Fitting a minibinder to a Bacillota glutaredoxin

A patch of protein surface that mixes oily and polar groups poses a double problem. A binder has to cover the hydrocarbon closely, yet any charge or backbone amide it shields from water needs a new partner. The site studied here, on a glutaredoxin from Bacillota, was such a patch, formed by a helix and its neighbouring loops. Every structure and binding effect described below was predicted by computation, not measured.

The target sequence was: MEKLILFTSNKCPECPPIIEKLENEGIEFRNVDISNSISELKEFLKFRDTESYFDKIKEGGYVGVPTLMDEKGNFYNPVNMDDFQQFK

The starting design, a 90-residue minibinder, was: SMVEKEKEFEALLLKSFFRFFEIKGKSKNKRVKRVAKAGMYLVLTLYDEAMEAAKGKSDEEKEKIFEEYINKGIIEFDKKLKKIKELENQ

This is the structural model for those sequences.
């Protein structure tokens, strides 16, 4: 069964507040830390290299974290969201 | 130990990947961007090669393989960084 994925990096200052907020709201998710292992980095790059969500992010020269991906493959910028109750 | 060498190898690769990523993103020089992109792919290639070489080996053999790839990575990443610096001075 697929679950909500949060892509993060340890160089990402916006990532810790998002992790905390998801946890405080009781949202179940898997943290894929792209700075932790090559396997996790490759998992992220698979989507970053192919998904149109990342087109503007790549043009801007940004990594693209934090990013939420739901089980249907939809992508969200969690920094712009008021809450995460839709993922319960 | 094999576990420590694998961790050291992966740390080198991750550090190098993001170093090249940053250079690629900051530079306006297309030749620098191309070399930096090649550096990012080299990281992924060395990882895949090392994991394939280590497949089915004893822990002692794996440790030596990871040490070999650490040394190879250091040399190859330095070559690309030197090339980038050379291109920036043109």
């Amino acid at each position: 069964m697929e679950k909500l994925i949060l892509f993060t990096s340890n160089k990402c200052p916006e990532c810790p507040p998002i992790i905390e907020k998801l946890e405080n709201e009781g949202i179940e998710f898997r943290n894929v830390d792209i700075s932790n292992s090559i396997s996790e980095l490759k998992e992220f790059l698979k989507f970053r290299d192919t998904e149109s969500y990342f087109d503007k992010i790549k043009e801007g020269g940004y990594v693209g974290v934090p990013t939420l991906m739901d089980e249907k493959g939809n992508f969200y910028n969690p920094v712009n969201m008021d809450d995460f109750q839709q993922f319960k | 130990s094999m576990v420590e060498k694998e961790k050291e190898f992966e740390a080198l690769l991750l550090k190098s990947f993001f170093r090249f990523f940053e250079i690629k993103g900051k530079s306006k020089n297309k030749r620098v961007k191309r070399v930096a992109k090649a550096g990012m792919y080299l990281v992924l290639t060395l990882y895949d090669e090392a994991m394939e070489a280590a497949k089915g080996k004893s822990d002692e053999e794996k440790e030596k393989i990871f040490e070999e790839y650490i040394n190879k990575g250091i040399i190859e990443f330095d070559k690309k960084l030197k090339k980038i610096k050379e291109l920036e001075n043109q």

The target's helix presented Ile38, Leu41 and Leu45 alongside the basic Lys42 and Arg48, while its loops supplied Lys11, Ile34 to Ser37, and Gly61 to Val63. The binder faced them with positions 10, 13, 14, 17, 18 and 21 of its first helix and positions 47 and 48 of its second. Each candidate carried one swap in the binder and was compared with the running best, initially the starting design.

Tyr47Leu replaced a second-helix tyrosine that rested against the target's Ile38. Predicted binding was greatly reduced, and the swap was dropped. No reliable model of the complex emerged, so the leucine's contacts were unknown. Leucine might seem a natural partner for isoleucine, but hydrocarbon alone was apparently insufficient here.

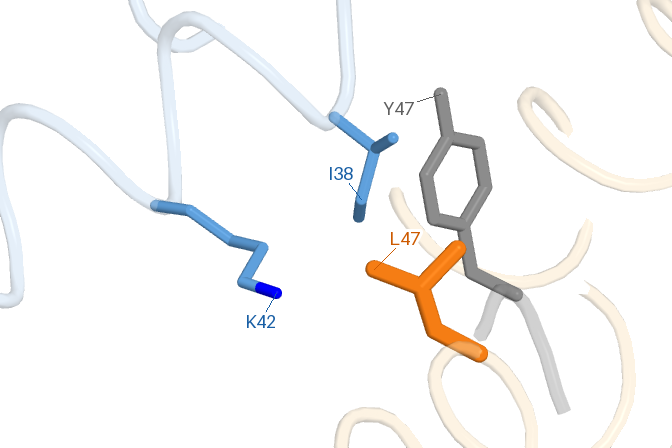
Tyr47Leu is shown near the target's Ile38 and Lys42, with the old side chain gray, the new one orange and target residues blue. Here and below, any dashes link polar atoms that lie close in one sampled model; the description keeps to bonds found in a majority of the models.

Glu10Tyr altered a residue that lay against the target's Ser37 and Ile38 and hydrogen-bonded to the Ile38 backbone. The swap was predicted to be severely damaging, and the binder's placement became uncertain. Ile38 sat at the start of a helix, where backbone NH groups typically lack partners, and a bulky phenol probably could not serve one as a carboxylate did.

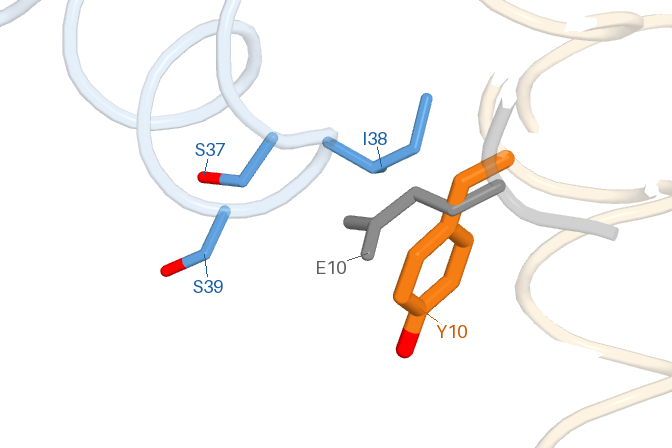
Glu10Tyr is shown with the target's Ser37, Ile38 and Ser39.

Asp48Ile exchanged the acid that formed a salt bridge with the target's Lys42. This candidate was far inferior by the score and had no dependable binding geometry. Isoleucine cannot pair with an ammonium group, so loss of the charge pair was a likely cause, although no other replacement was tested here.

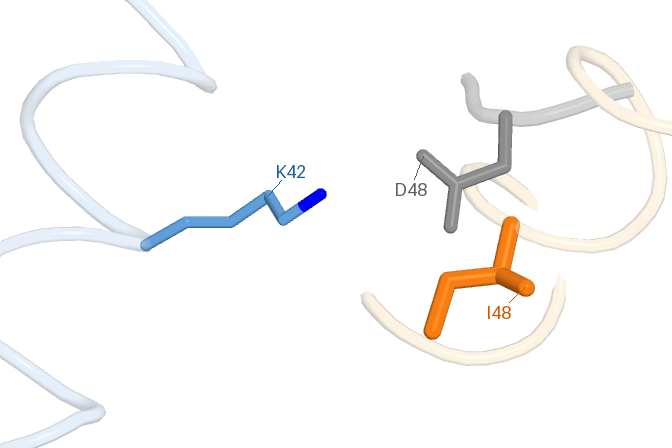
Asp48Ile is shown beside the target's Lys42.

Glu10Asp shortened the acid at the target's Ser37 and Ile38 by one methylene. Predicted binding was improved, and this candidate became the running best. Aspartate kept the packing and the backbone hydrogen bond. Elsewhere, the binder's Leu44 met the target's Leu45 and its Tyr47 reached Lys42, while its Phe21 lost touch with Arg48. The shorter, less flexible side chain may have held the same bond at lower cost and let the second helix settle closer.

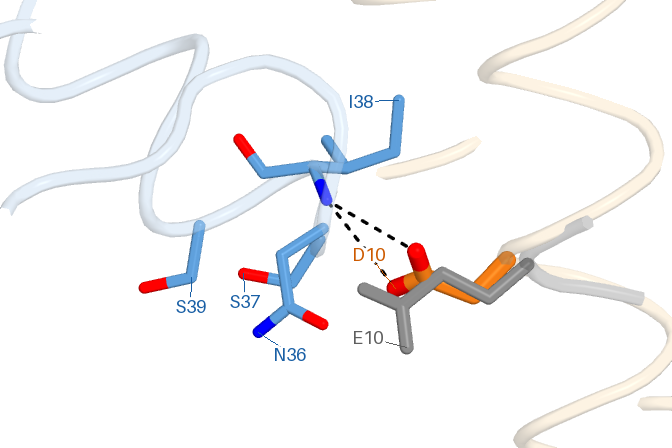
Glu10Asp is shown against the target's Asn36, Ser37, Ile38 and Ser39.

Phe21Gln put an amide in place of a ring that now leaned on the target's Val63. Predicted binding was reduced, so phenylalanine stayed. Glutamine still touched Val63 and added a hydrogen bond to the backbone of the target's Gly61. A bond that water could equally supply presumably did not repay the loss of aromatic surface.

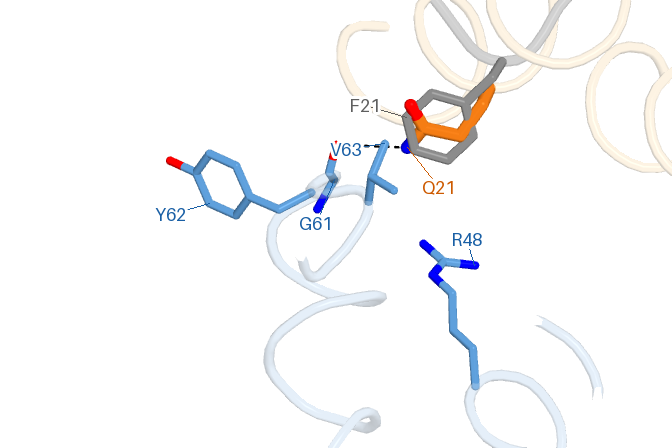
Phe21Gln is shown among the target's Arg48, Gly61, Tyr62 and Val63.

Tyr47Asp removed the ring lying against the target's Ile38 and Lys42. The swap was predicted to be tolerated, but offered no clear gain and was not kept. Aspartate maintained contact with Ile38 and formed a salt bridge with Lys42, while the binder's Phe18 picked up the target's Leu41. The charge pair plausibly made up for the lost ring.

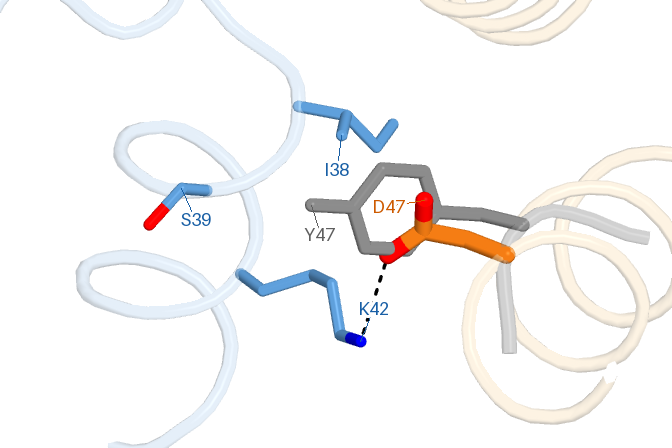
Tyr47Asp is shown with the target's Ile38, Ser39 and Lys42.

Leu13His changed a first-helix residue that bore on the target's Ile38. By the score, the result was far inferior. Histidine still reached Ile38, but the binder's Asp10 lost contact with the target's Ser37, and its Leu44 with Leu45. A flat, polar imidazole was probably a poor cover for isoleucine, and the mismatch seemed to spread to both binder helices.

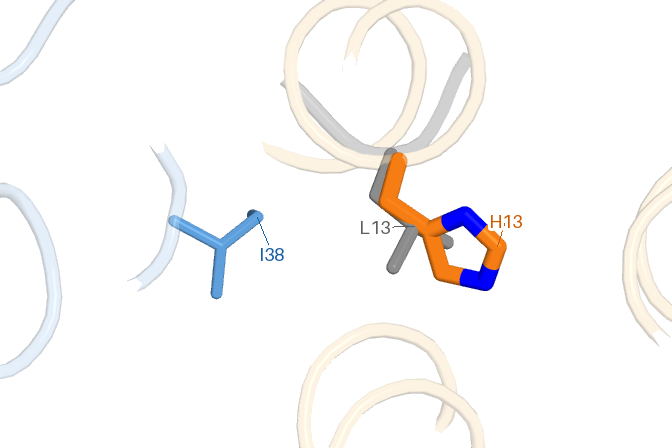
Leu13His is shown next to the target's Ile38.

Phe17Ala cut back the side chain that spanned the target's Leu41 and Leu45. Predicted binding was sharply reduced. Alanine only grazed Leu41, and the binder's Asp10 drew away from the target's Ser37. The binder's Phe18 gained contacts with the target's Lys11 and Ser35, but these apparently could not offset leaving the leucines poorly covered.

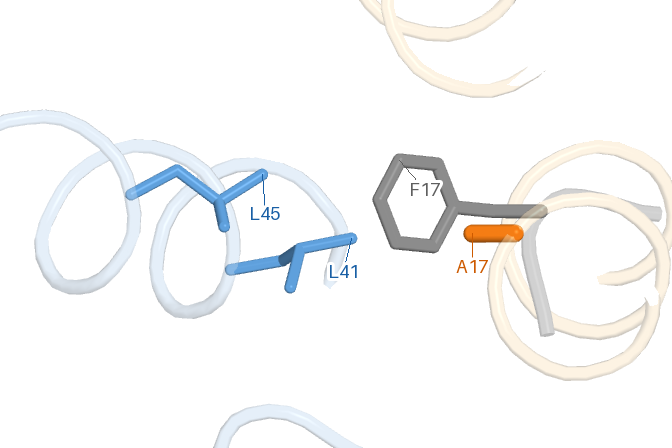
Phe17Ala is shown facing the target's Leu41 and Leu45.

Tyr47Ile set a branched hydrocarbon where tyrosine met the target's Ile38 and Lys42. It was predicted to be highly damaging, and the complex could not be modelled with confidence. Leucine had fared similarly, whereas tyrosine and aspartate were both accommodated. The pattern suggested that a position so near the target's lysine needed a polar group more than a particular size.

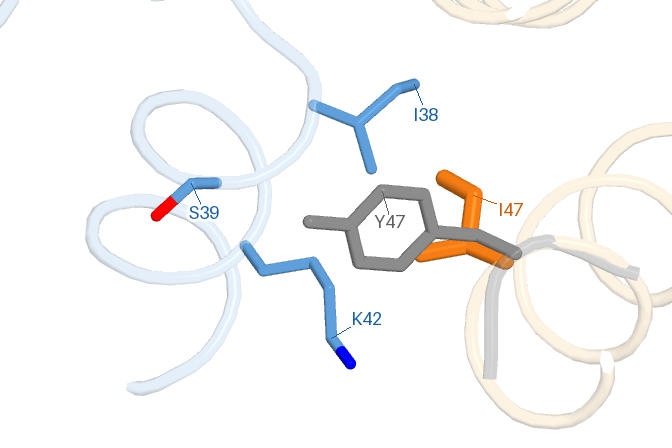
Tyr47Ile, laid onto the earlier design's pose, is shown with the target's Ile38, Ser39 and Lys42.

Phe18Val shrank the residue that covered the target's Ile34. The candidate proved far inferior by the score, with no trustworthy docked arrangement. Valine may have been too short to reach the loop, and its branching close to the backbone also suits helices poorly. These explanations could not be separated.

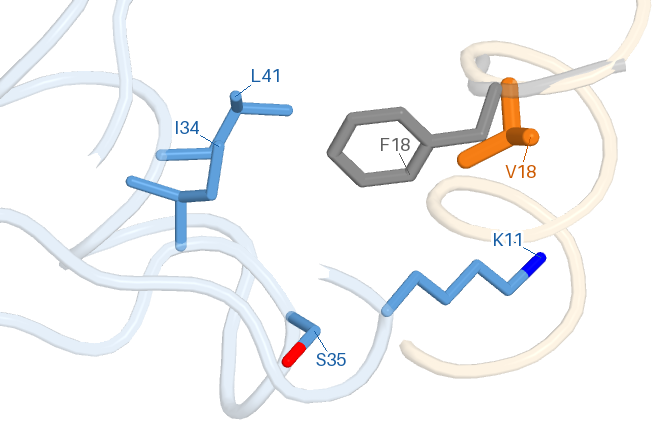
Phe18Val is shown near the target's Lys11, Ile34, Ser35 and Leu41.

Phe17Trp enlarged the ring over the target's Leu41 and Leu45. The swap was predicted to be advantageous and joined Asp10 in the running best. Tryptophan held both leucines and extended to the target's Val63. The binder's Phe21 also gained the target's Tyr62, and its Phe18 gained Lys11 and Ser35. Since those Phe18 contacts had appeared with alanine too, the likelier source of the benefit was the broad indole bridging the target's helix and the Val63 loop.

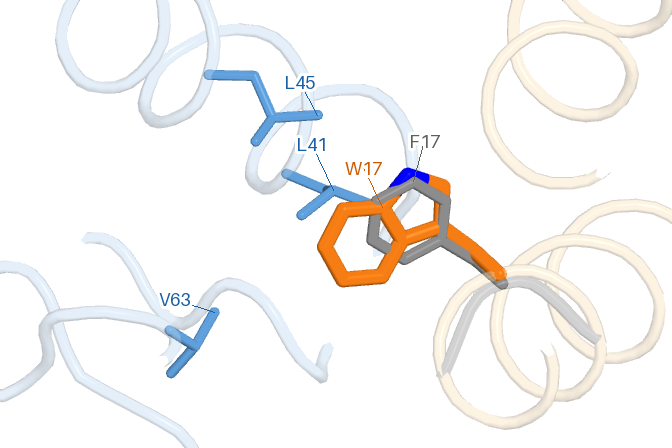
Phe17Trp is shown against the target's Leu41, Leu45 and Val63.

Asp10Leu substituted a hydrocarbon of similar shape for the acid that touched the target's Ser37 and bonded to the Ile38 backbone. Predicted binding was reduced by a wide margin. Leucine made no persistent contact with the target. Shape alone evidently did not suffice, most likely because the backbone needed a hydrogen-bond acceptor.

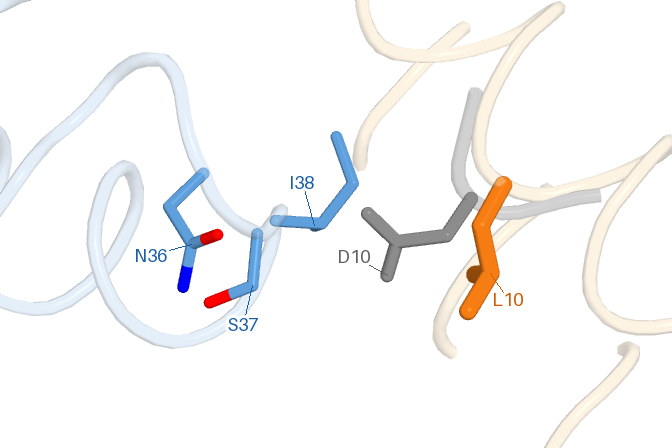
Asp10Leu is shown with the target's Asn36, Ser37 and Ile38.

Trp17Leu traded the indole on the target's Leu41, Leu45 and Val63 for a medium-sized aliphatic group. This was predicted to be very damaging, and no well-defined complex was obtained. Taken with alanine, phenylalanine and tryptophan, leucine suggested that the position required a broad ring as well as hydrophobicity.

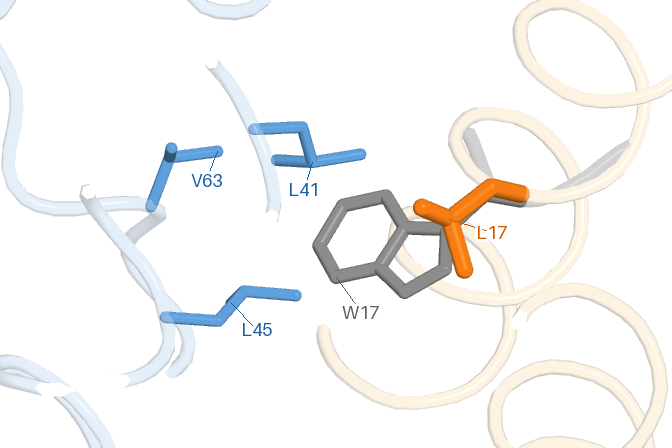
Trp17Leu is shown with the target's Leu41, Leu45 and Val63.

Asp10Asn neutralized the side chain at the target's Ser37 and Ile38 while preserving its length. Predicted binding was essentially unchanged, and aspartate was retained. Asparagine kept the hydrogen bond to the Ile38 backbone, though not the accompanying packing. A well-placed acceptor oxygen therefore appeared to matter more than the negative charge.

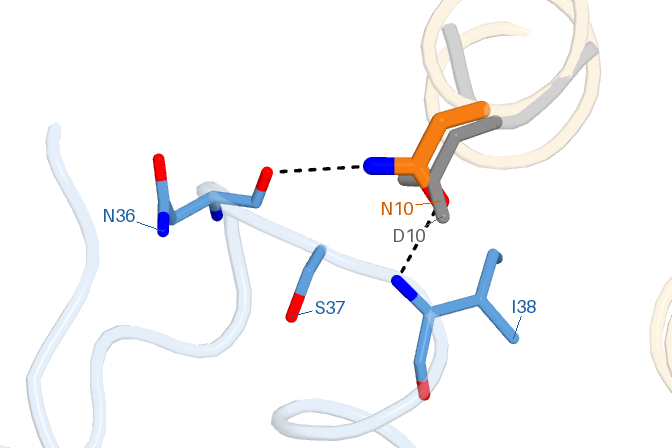
Asp10Asn is shown beside the target's Asn36, Ser37 and Ile38.

Asp10Ser offered a small hydroxyl in place of the carboxylate bonded to the backbone of the target's Ile38. The candidate was inferior by the score, though less drastically than the leucine version. Serine formed no lasting contact with the target. It can accept hydrogen bonds, but its oxygen probably lay too close to the binder's own helix to span the gap.

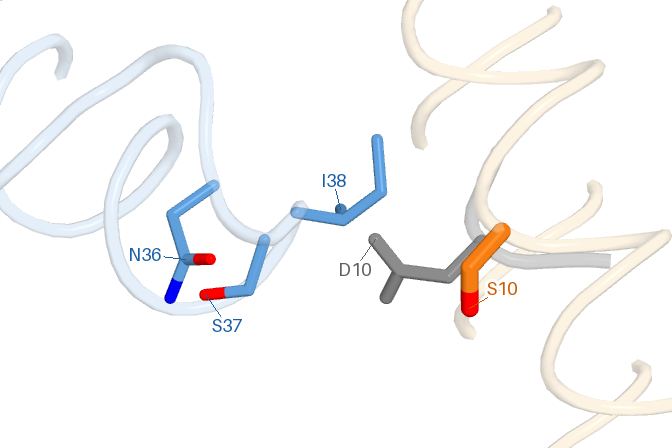
Asp10Ser is shown near the target's Asn36, Ser37 and Ile38.

Tyr47Asp was tried again, now alongside Trp17, with the tyrosine still resting on the target's Ile38 and Lys42. Predicted binding was about the same, and tyrosine remained. Aspartate once more touched Ile38 and paired with Lys42. The agreement across both backgrounds supported the idea that ring packing and a salt bridge were roughly interchangeable here.

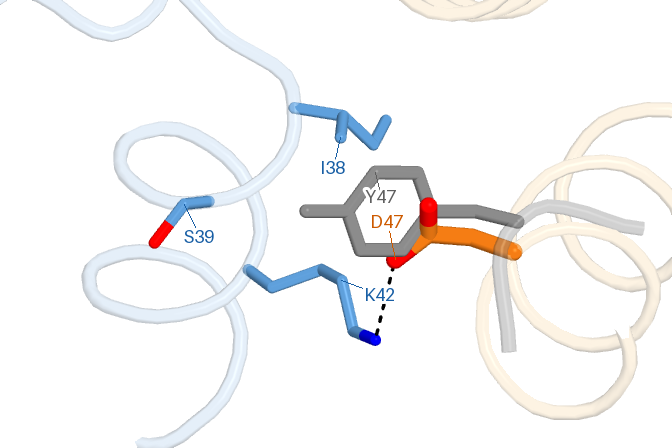
Tyr47Asp in the Trp17 design is shown with the target's Ile38, Ser39 and Lys42.

Leu14Phe enlarged a residue nestled against the target's Ser37, Ile38 and Leu41. The swap was predicted to be damaging and was discarded. Phenylalanine left those partners for the target's Lys11, Ile34 and Ser35. Meanwhile the binder's Phe18 lost Ile34, its Trp17 lost Val63, and its Asp10 no longer packed against Ile38. The ring seemed too large for the leucine's niche and probably intruded on the space used by Phe18.

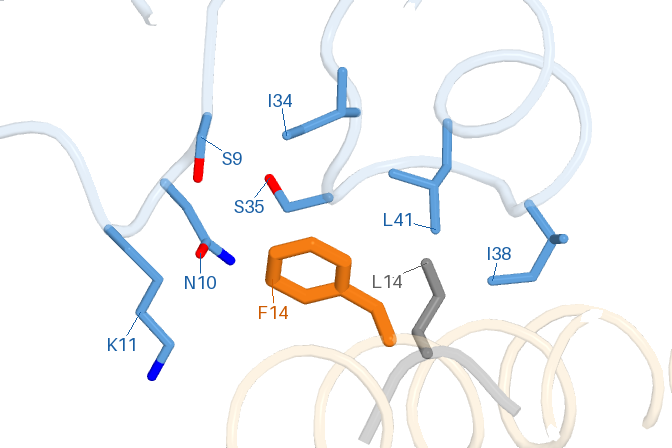
Leu14Phe is shown among target residues including Lys11, Ile34, Ser35, Ile38 and Leu41.

Asp10Ala reduced to a methyl group the side chain that engaged the target's Ser37 and the Ile38 backbone. Predicted binding was strongly reduced. Alanine merely brushed Ile38, and the binder's Leu14 parted from the target's Leu41. The missing hydrogen bond had probably helped hold the neighbouring hydrophobic residues in register.

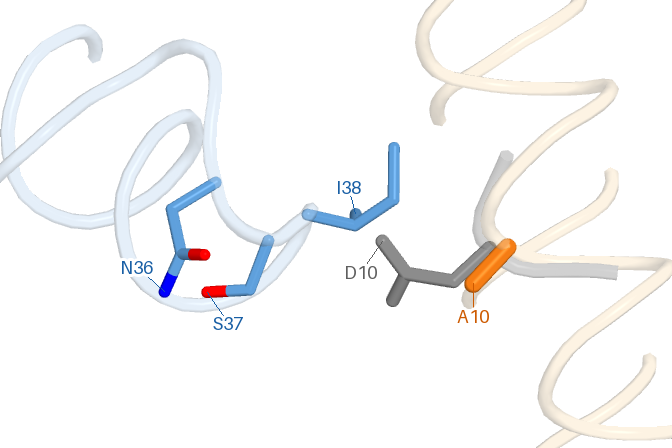
Asp10Ala is shown with the target's Asn36, Ser37 and Ile38.

The best design overall was Glu10Asp + Phe17Trp. It was far superior to the starting design by the score, and its interface was modelled with confidence.

Its sequence was: SMVEKEKEFDALLLKSWFRFFEIKGKSKNKRVKRVAKAGMYLVLTLYDEAMEAAKGKSDEEKEKIFEEYINKGIIEFDKKLKKIKELENQ

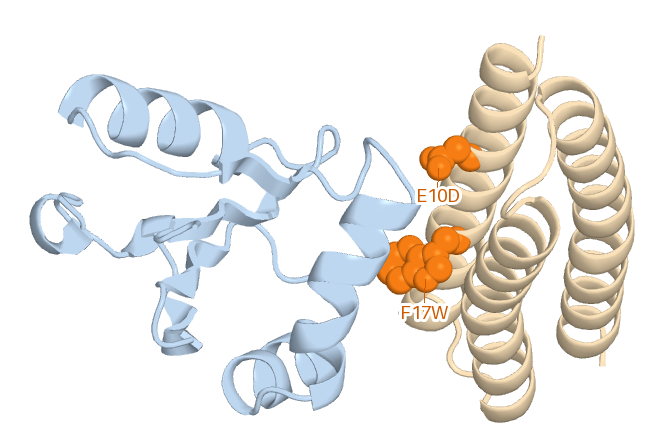
The final complex is shown with the target pale blue, the binder pale orange and the side chains that differ from the start as orange spheres.

What the predictions favored against this target was a hydrophobic centre flanked by well-placed polar groups. Binder position 17 did best with tryptophan across the target's Leu41, Leu45 and Val63, and poorly with alanine or leucine. Leucine was preferred to histidine at position 13 and to phenylalanine at position 14, both beside the target's Ile38. Phenylalanine was preferred to valine at position 18, over the target's Ile34 loop, and to glutamine at position 21, by Tyr62 and Val63. The binder's Leu44 also touched Leu45 but was never varied.

On the polar side, the predictions favored aspartate or asparagine at binder position 10 to bond with the backbone of the target's Ile38. Glutamate served less well, and serine, alanine, leucine and tyrosine were best avoided. Near the target's Lys42, they favored tyrosine or aspartate at position 47 and aspartate at position 48. Every purely aliphatic side chain tried at these polar positions greatly reduced predicted binding.